# A nanobody against a DUF3168 protein, mutation by mutation

A phenylalanine on one strand of the target, a DUF3168 domain-containing protein, was the landmark of this site, presenting an aromatic ring among aliphatic and charged neighbours. All structures and binding changes here were computed, and none was checked by experiment.

Target sequence: MTWLTSLVEQLVQTIRGEAGIPVYVGWRPATTLPMATLQIRNCEITPLDLSANIHLITADVQIDFWHSSAKACDETVEKTLAALEQARGSLGIFFLGVEGLADVGDEKAFRKMLLLRLKTVK

Starting nanobody: QVQLQESGGGLVQPGGSLRLSCSASGSIFNILVMGWYRQALGKQRELVANIIIGGSTKYIDSVKGRFTISRDNAKNMVYLQMNSLKPEDTAVYFCNAVLAVDPRGDEVKDYWGQGTQVTVSS

This is the structural model for those sequences.
Amino acid sequence: MTWLTSLVEQLVQTIRGEAGIPVYVGWRPATTLPMATLQIRNCEITPLDLSANIHLITADVQIDFWHSSAKACDETVEKTLAALEQARGSLGIFFLGVEGLADVGDEKAFRKMLLLRLKTVK
Amino acid sequence: QVQLQESGGGLVQPGGSLRLSCSASGSIFNILVMGWYRQALGKQRELVANIIIGGSTKYIDSVKGRFTISRDNAKNMVYLQMNSLKPEDTAVYFCNAVLAVDPRGDEVKDYWGQGTQVTVSS
Repeated sequence: MTWLTSLVEQLVQTIRGEAGIPVYVGWRPATTLPMATLQIRNCEITPLDLSANIHLITADVQIDFWHSSAKACDETVEKTLAALEQARGSLGIFFLGVEGLADVGDEKAFRKMLLLRLKTVK
Repeated sequence: QVQLQESGGGLVQPGGSLRLSCSASGSIFNILVMGWYRQALGKQRELVANIIIGGSTKYIDSVKGRFTISRDNAKNMVYLQMNSLKPEDTAVYFCNAVLAVDPRGDEVKDYWGQGTQVTVSS
């Protein structure tokens, strides 16, 4: 199993466990509410120690949230950020920053897009 | 300005134990990787063990089960507990650290200690 798959699985499980909503990898249309999708928009891999096969990972992560109200969407975003901050030690995340948070138009639900940058070592 | 200081080397009989310590001081935001390398007379420097910020460890095969690396993040310390020492473990042991020197982790730098001699002989 690759380190990228492991990172994605850990992020998804952290969010599911603490925010209590379904989270899917890859964009898909909302079929039930609430739900979220998680996508890696960009991933830079930099060697730190080739003899030990250690790399710096810089990942840009997009998480979209759909919910029945704007307030519930915002609460879910807040829970997600708190969950990731609490888990960053065990995930080896030494930098976690919000690059953007925006309402996105959707005809059938309230949707919010969260853009994160994270840095970790694998 | 960052400095690494090793301690704990010395002379020991086969089967004995030593504990190496390395402290990191200076302007440090995150310690991404800390580890130990060794260089025996007439040989190239080789990895012994390292530990990354998330807690994962790696060891070369010849020391597995005998050596244990650990870190104390609050004190910026890394330790190498060396048990069941053998004459082939005789070498200069170097502390190595890869550090983030800014809050966002955009500047990552590699540092080495001066080395500490470990000699295993009857």

Numbering is sequential along each chain and follows no antibody scheme. Each trial modified the running best, initially the starting nanobody, which met the target through its binding loops (CDR1, CDR2 and CDR3) and part of its framework.

## Trial 1: Met32, Tyr98 and Leu104

Provided leucine 32 to methionine, valine 98 to tyrosine and arginine 104 to leucine were present, the binder's predicted hold loosened sharply. The original residues had rested against the target: Leu32 on Phe94 and Val121, Val98 on Leu48, and Arg104 on Phe95. The variant could not be placed reliably, leaving the cause open.

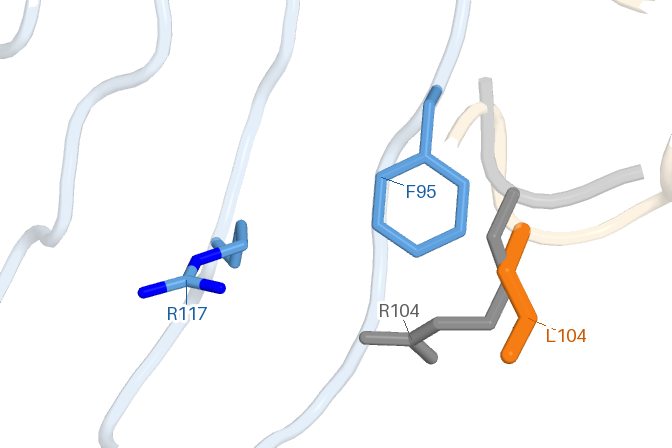
Arginine 104 to leucine, with the old side chain gray, the new one orange, and target Phe95 and Arg117 blue. Each close-up shows one of several predicted models, with close polar atoms joined by dashes; a bond that most other predictions lack is treated as absent in the text.

## Trial 2: Leu52, Trp100 and Phe103

The binder was modified through isoleucine 52 to leucine, alanine 100 to tryptophan and proline 103 to phenylalanine, and its predicted affinity fell steeply. Leu52 traded target Ile54 for Lys122, and Phe103 only grazed target Phe95. Trp100 reached target Phe94, but binder Asn30 lost that ring and binder Ile53 lost target Val121. Added bulk may have displaced these neighbours.

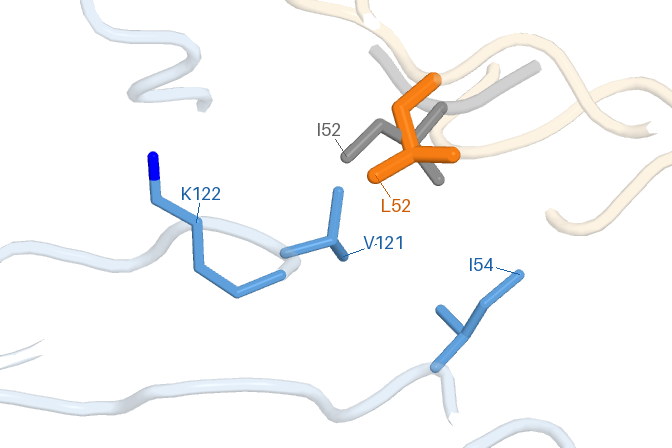
Isoleucine 52 to leucine, beside target Ile54, Val121 and Lys122.

## Trial 3: Phe32 and Asp50

Leucine 32 to phenylalanine with asparagine 50 to aspartate: a large predicted impairment. No dependable bound structure emerged. A ring at 32 might have crowded target Phe94, while Asp50 might have repelled nearby target Asp49.

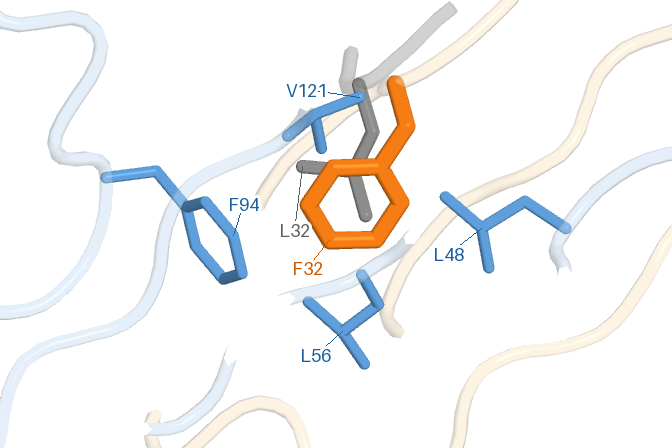
Leucine 32 to phenylalanine, among target Leu48, Leu56, Phe94 and Val121.

## Trial 4: Ile33, Thr53 and Gln106

With valine 33 to isoleucine, isoleucine 53 to threonine and aspartate 106 to glutamine in place, the modelled hold loosened. Ile33 reached target Leu48 as binder Val98 lost it. The smaller Thr53 gave up target Phe94 and Val121, and neutral Gln106 forfeited the salt bridge to target Lys119. Either loss could have mattered.

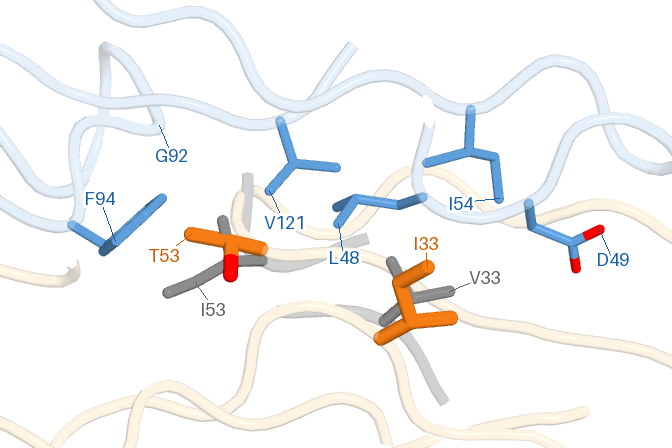
Isoleucine 53 to threonine and valine 33 to isoleucine, with target Leu48, Ile54, Gly92, Phe94 and Val121.

## Trial 5: Asn104 and Gln106

Arginine 104 to asparagine and aspartate 106 to glutamine altered CDR3, and computed affinity fell. Asn104 kept the contact with target Phe95 and the backbone hydrogen bond to target Lys119, while removing a positive charge near target Arg117. The broken salt bridge from position 106 to Lys119 seemed the likelier cost, though it was not isolated.

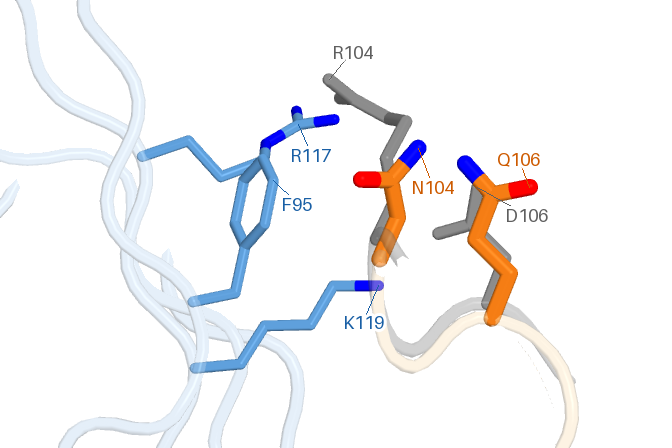
Arginine 104 to asparagine and aspartate 106 to glutamine, near target Phe95, Arg117 and Lys119.

## Trial 6: Met104 and Lys105

Arginine 104 to methionine with glycine 105 to lysine: a severe predicted setback. Met104 still lay against target Phe95, but both positions lost their backbone hydrogen bonds to target Lys119. Glycine allows backbone shapes that other residues resist, so replacing it may have reshaped the loop.

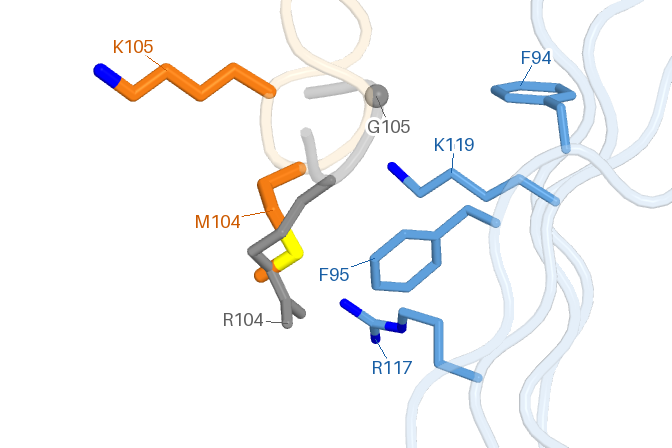
Arginine 104 to methionine and glycine 105 to lysine, with target Phe94, Phe95, Arg117 and Lys119.

## Trial 7: Phe32 and Trp104

Once leucine 32 to phenylalanine and arginine 104 to tryptophan were present, the expected grip weakened greatly. Both put large rings at positions that had faced target phenylalanines. Crowding was plausible, but there was no trustworthy complex to inspect.

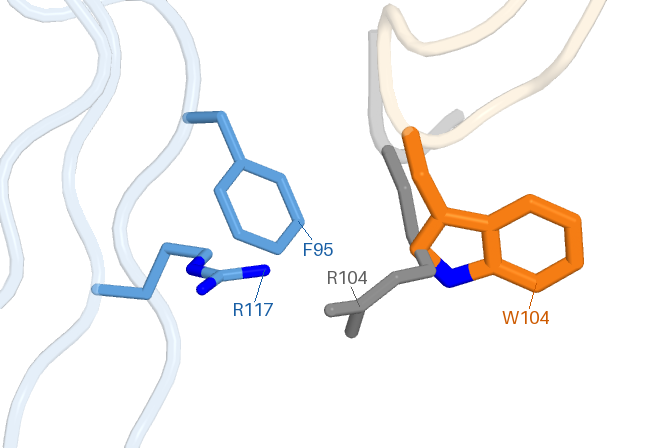
Arginine 104 to tryptophan, beside target Phe95 and Arg117.

## Trial 8: Phe32, Ser53 and Asn104

The binder took on leucine 32 to phenylalanine, isoleucine 53 to serine and arginine 104 to asparagine, and its predicted affinity plunged. Binder Leu32 and Ile53 had jointly covered target Phe94 and Val121. Enlarging one and shrinking the other may have spoiled that fit, although the variant's placement was uncertain.

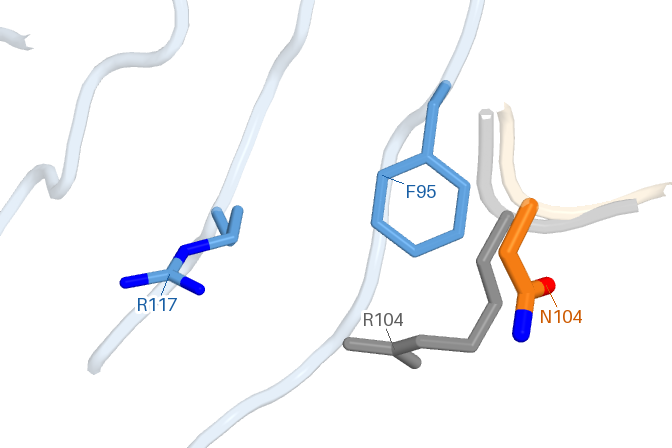
Arginine 104 to asparagine, beside target Phe95 and Arg117.

## Trial 9: Tyr32, Arg53 and His100

Leucine 32 to tyrosine, isoleucine 53 to arginine and alanine 100 to histidine: a major computed impairment. All brought larger, more polar groups to positions around target Phe94, probably a poor match for its greasy ring. No reliable binding arrangement was found to test that idea.

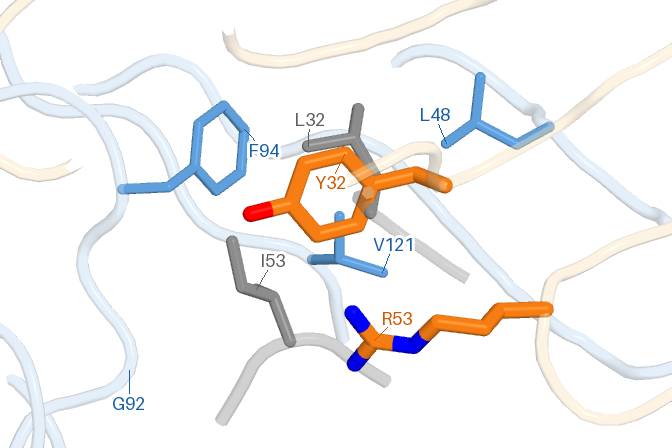
Leucine 32 to tyrosine and isoleucine 53 to arginine, with target Leu48, Gly92, Phe94 and Val121.

## Trial 10: Trp30 and Tyr96

Provided asparagine 30 to tryptophan and asparagine 96 to tyrosine were present, the predicted hold tightened. Trp30 met target Phe94, as asparagine had, but offered a broad aromatic face. Where Asn96 had only brushed target Asp49, the longer Tyr96 leaned on it and formed a hydrogen bond. Either could have helped, and both were carried forward in the new running best.

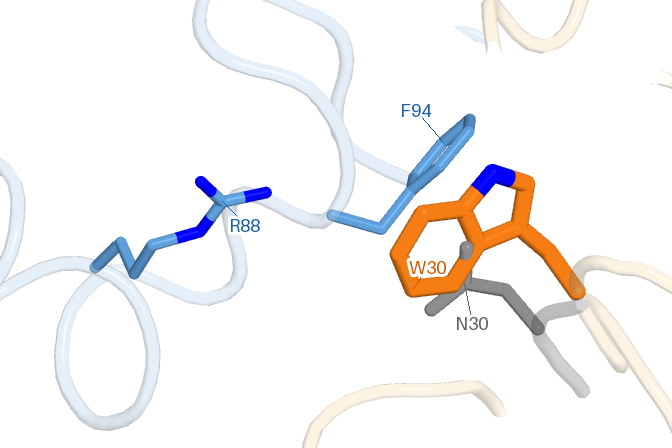
Asparagine 30 to tryptophan, near target Arg88 and Phe94.

## Trial 11: Met50, Arg58 and Arg96

The binder was modified through asparagine 50 to methionine, lysine 58 to arginine and tyrosine 96 to arginine, and its predicted affinity rose. Met50 settled against target Ala52 and Ile54, nonpolar residues that asparagine had scarcely reached. Arg58 did likewise, keeping lysine's hydrogen bond to the Ala52 backbone.

Arg96 formed a salt bridge with target Asp49 and a hydrogen bond to the backbone of target Leu48. Fuller nonpolar contact and charge pairing may both have contributed. This variant became the running best, with Trp30 retained.

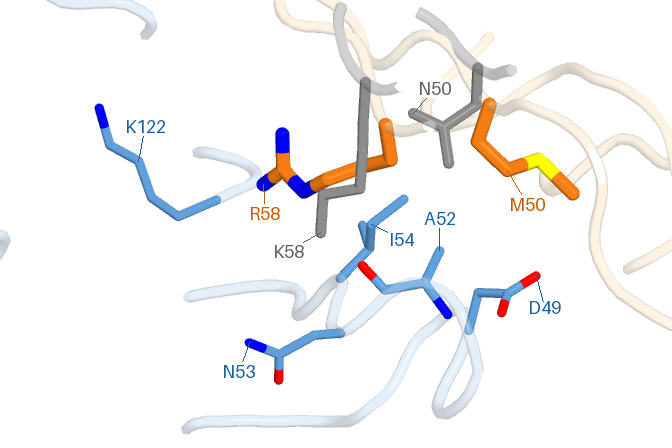
Lysine 58 to arginine and asparagine 50 to methionine, with target Asp49, Ala52, Asn53, Ile54 and Lys122.

## Trial 12: Gln32, Arg103 and Arg105

Leucine 32 to glutamine, proline 103 to arginine and glycine 105 to arginine: a large predicted loss. Binder Leu32 had nestled among target Leu48, Phe94 and Val121, an unlikely home for a polar amide, and Gly105 had hydrogen-bonded to target Lys119. The new contacts could not be established.

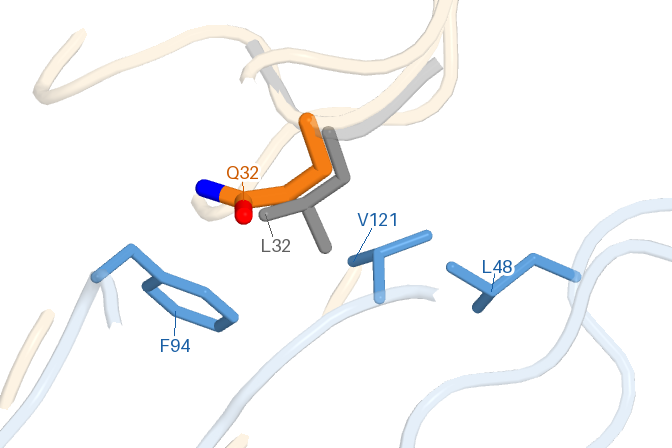
Leucine 32 to glutamine, overlaid on the earlier design's pose, with target Leu48, Phe94 and Val121.

## Trial 13: Ile103 and Arg105

With proline 103 to isoleucine and glycine 105 to arginine in place, the modelled hold slackened greatly. Ile103 engaged target Phe94 and Phe95, and its backbone bonded to target Lys119, but Arg105 found no lasting partner. Binder Asp106 now sat near the like-charged target Glu44, and binder Leu32 and Val33 lost target Leu48, suggesting a costly rearrangement.

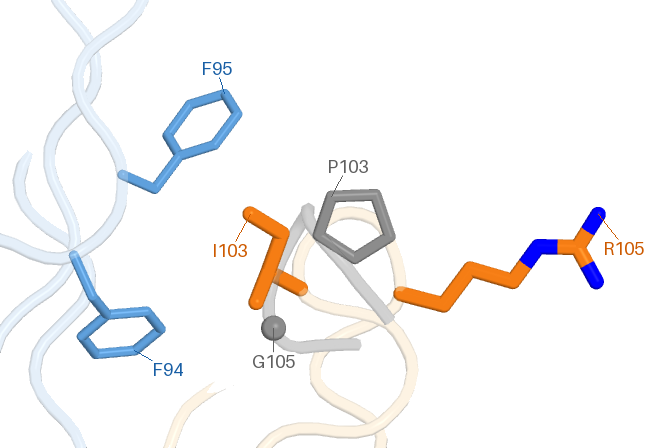
Proline 103 to isoleucine and glycine 105 to arginine, with the old binder overlaid on the new pose beside target Phe94 and Phe95.

## Trial 14: Ser104 and Asp105

Arginine 104 to serine and glycine 105 to aspartate altered the loop, and expected affinity fell. Both backbone hydrogen bonds to target Lys119 survived, so glycine was not essential for them. In the running best, however, Arg104 also made a salt bridge with target Glu99, and losing it may have contributed.

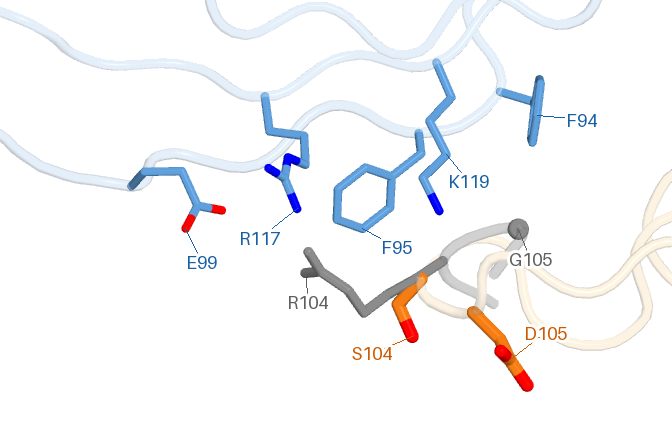
Arginine 104 to serine and glycine 105 to aspartate, with target Phe95, Glu99, Arg117 and Lys119.

## Trial 15: Ser30, Asp104 and Ala108

Tryptophan 30 to serine, arginine 104 to aspartate and valine 108 to alanine: a predicted impairment. Small Ser30 hardly reached target Phe94, while position 108 stayed peripheral. Asp104 removed the like-charge pairing with target Arg117 but also the bridge to target Glu99. The losses apparently outweighed any relief.

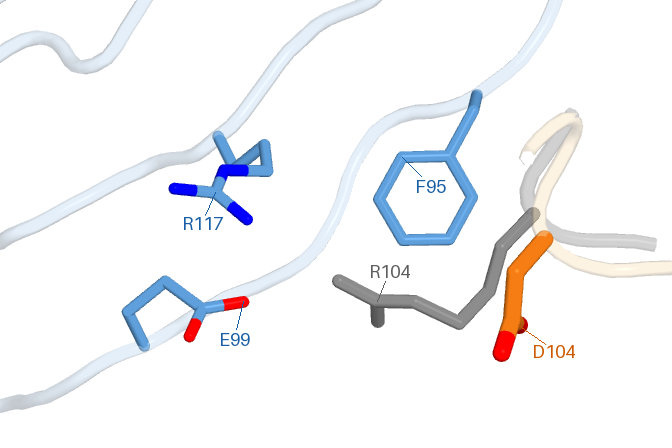
Arginine 104 to aspartate, near target Phe95, Glu99 and Arg117.

## Trial 16: Ile32 and Leu96

Given leucine 32 to isoleucine and arginine 96 to leucine, the computed hold loosened. The differently branched Ile32 kept target Phe94 and Val121 but lost Leu48. Nonpolar Leu96 could replace neither the salt bridge to target Asp49 nor the hydrogen bond to the Leu48 backbone. Either mutation could have been responsible.

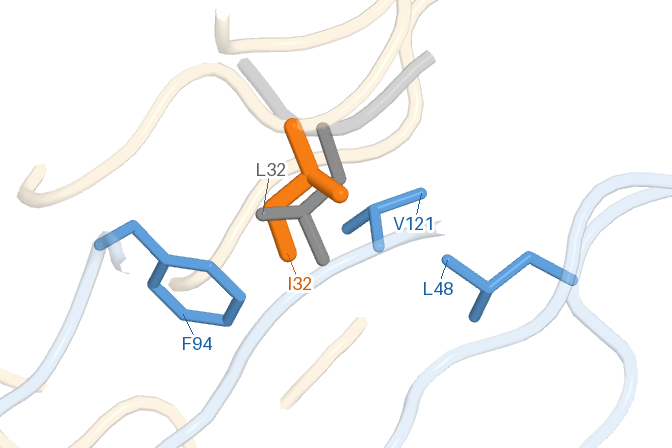
Leucine 32 to isoleucine, among target Leu48, Phe94 and Val121.

## The overall best

The design from trial 11 finished on top, with Trp30, Met50, Arg58 and Arg96 distinguishing it from the start. Its predicted binding was far better than the starting nanobody's, and its interface was modelled with confidence.

Final sequence: QVQLQESGGGLVQPGGSLRLSCSASGSIFWILVMGWYRQALGKQRELVAMIIIGGSTRYIDSVKGRFTISRDNAKNMVYLQMNSLKPEDTAVYFCRAVLAVDPRGDEVKDYWGQGTQVTVSS

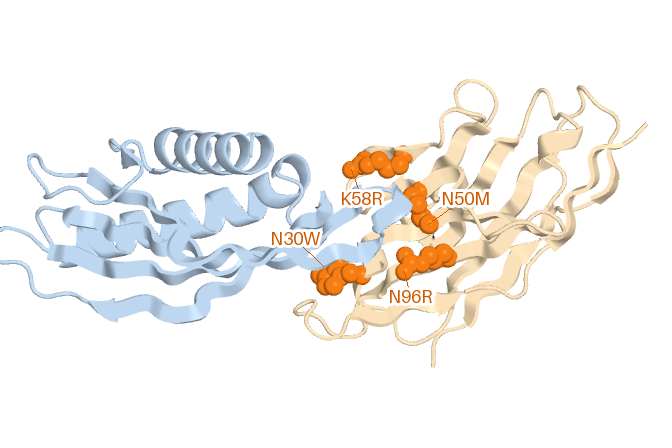
The whole final complex, with the target pale blue, the binder pale orange and side chains that differ from the start as orange spheres.

## What this target wants

The predictions favored nonpolar cover for target Leu48, Ile54, Phe94 and Val121, supplied by binder Leu32, Val33, Ile52, Ile53 and Val98, along with aromatic Trp30 and flexible Met50. They also favored a long hydrogen-bond donor at binder position 58 and matched charges: binder Arg96 with target Asp49, binder Arg104 with target Glu99, and binder Asp106 with target Lys119.

Because mutations came in groups, the cautions about single positions remain inferences. Every variant that replaced binder Leu32, Ile53, Arg104, Gly105 or Asp106 was predicted to bind worse. The models argued against rings or polar groups at 32, polar residues at 53, long positive side chains at 105, and removing the charges that paired with the target.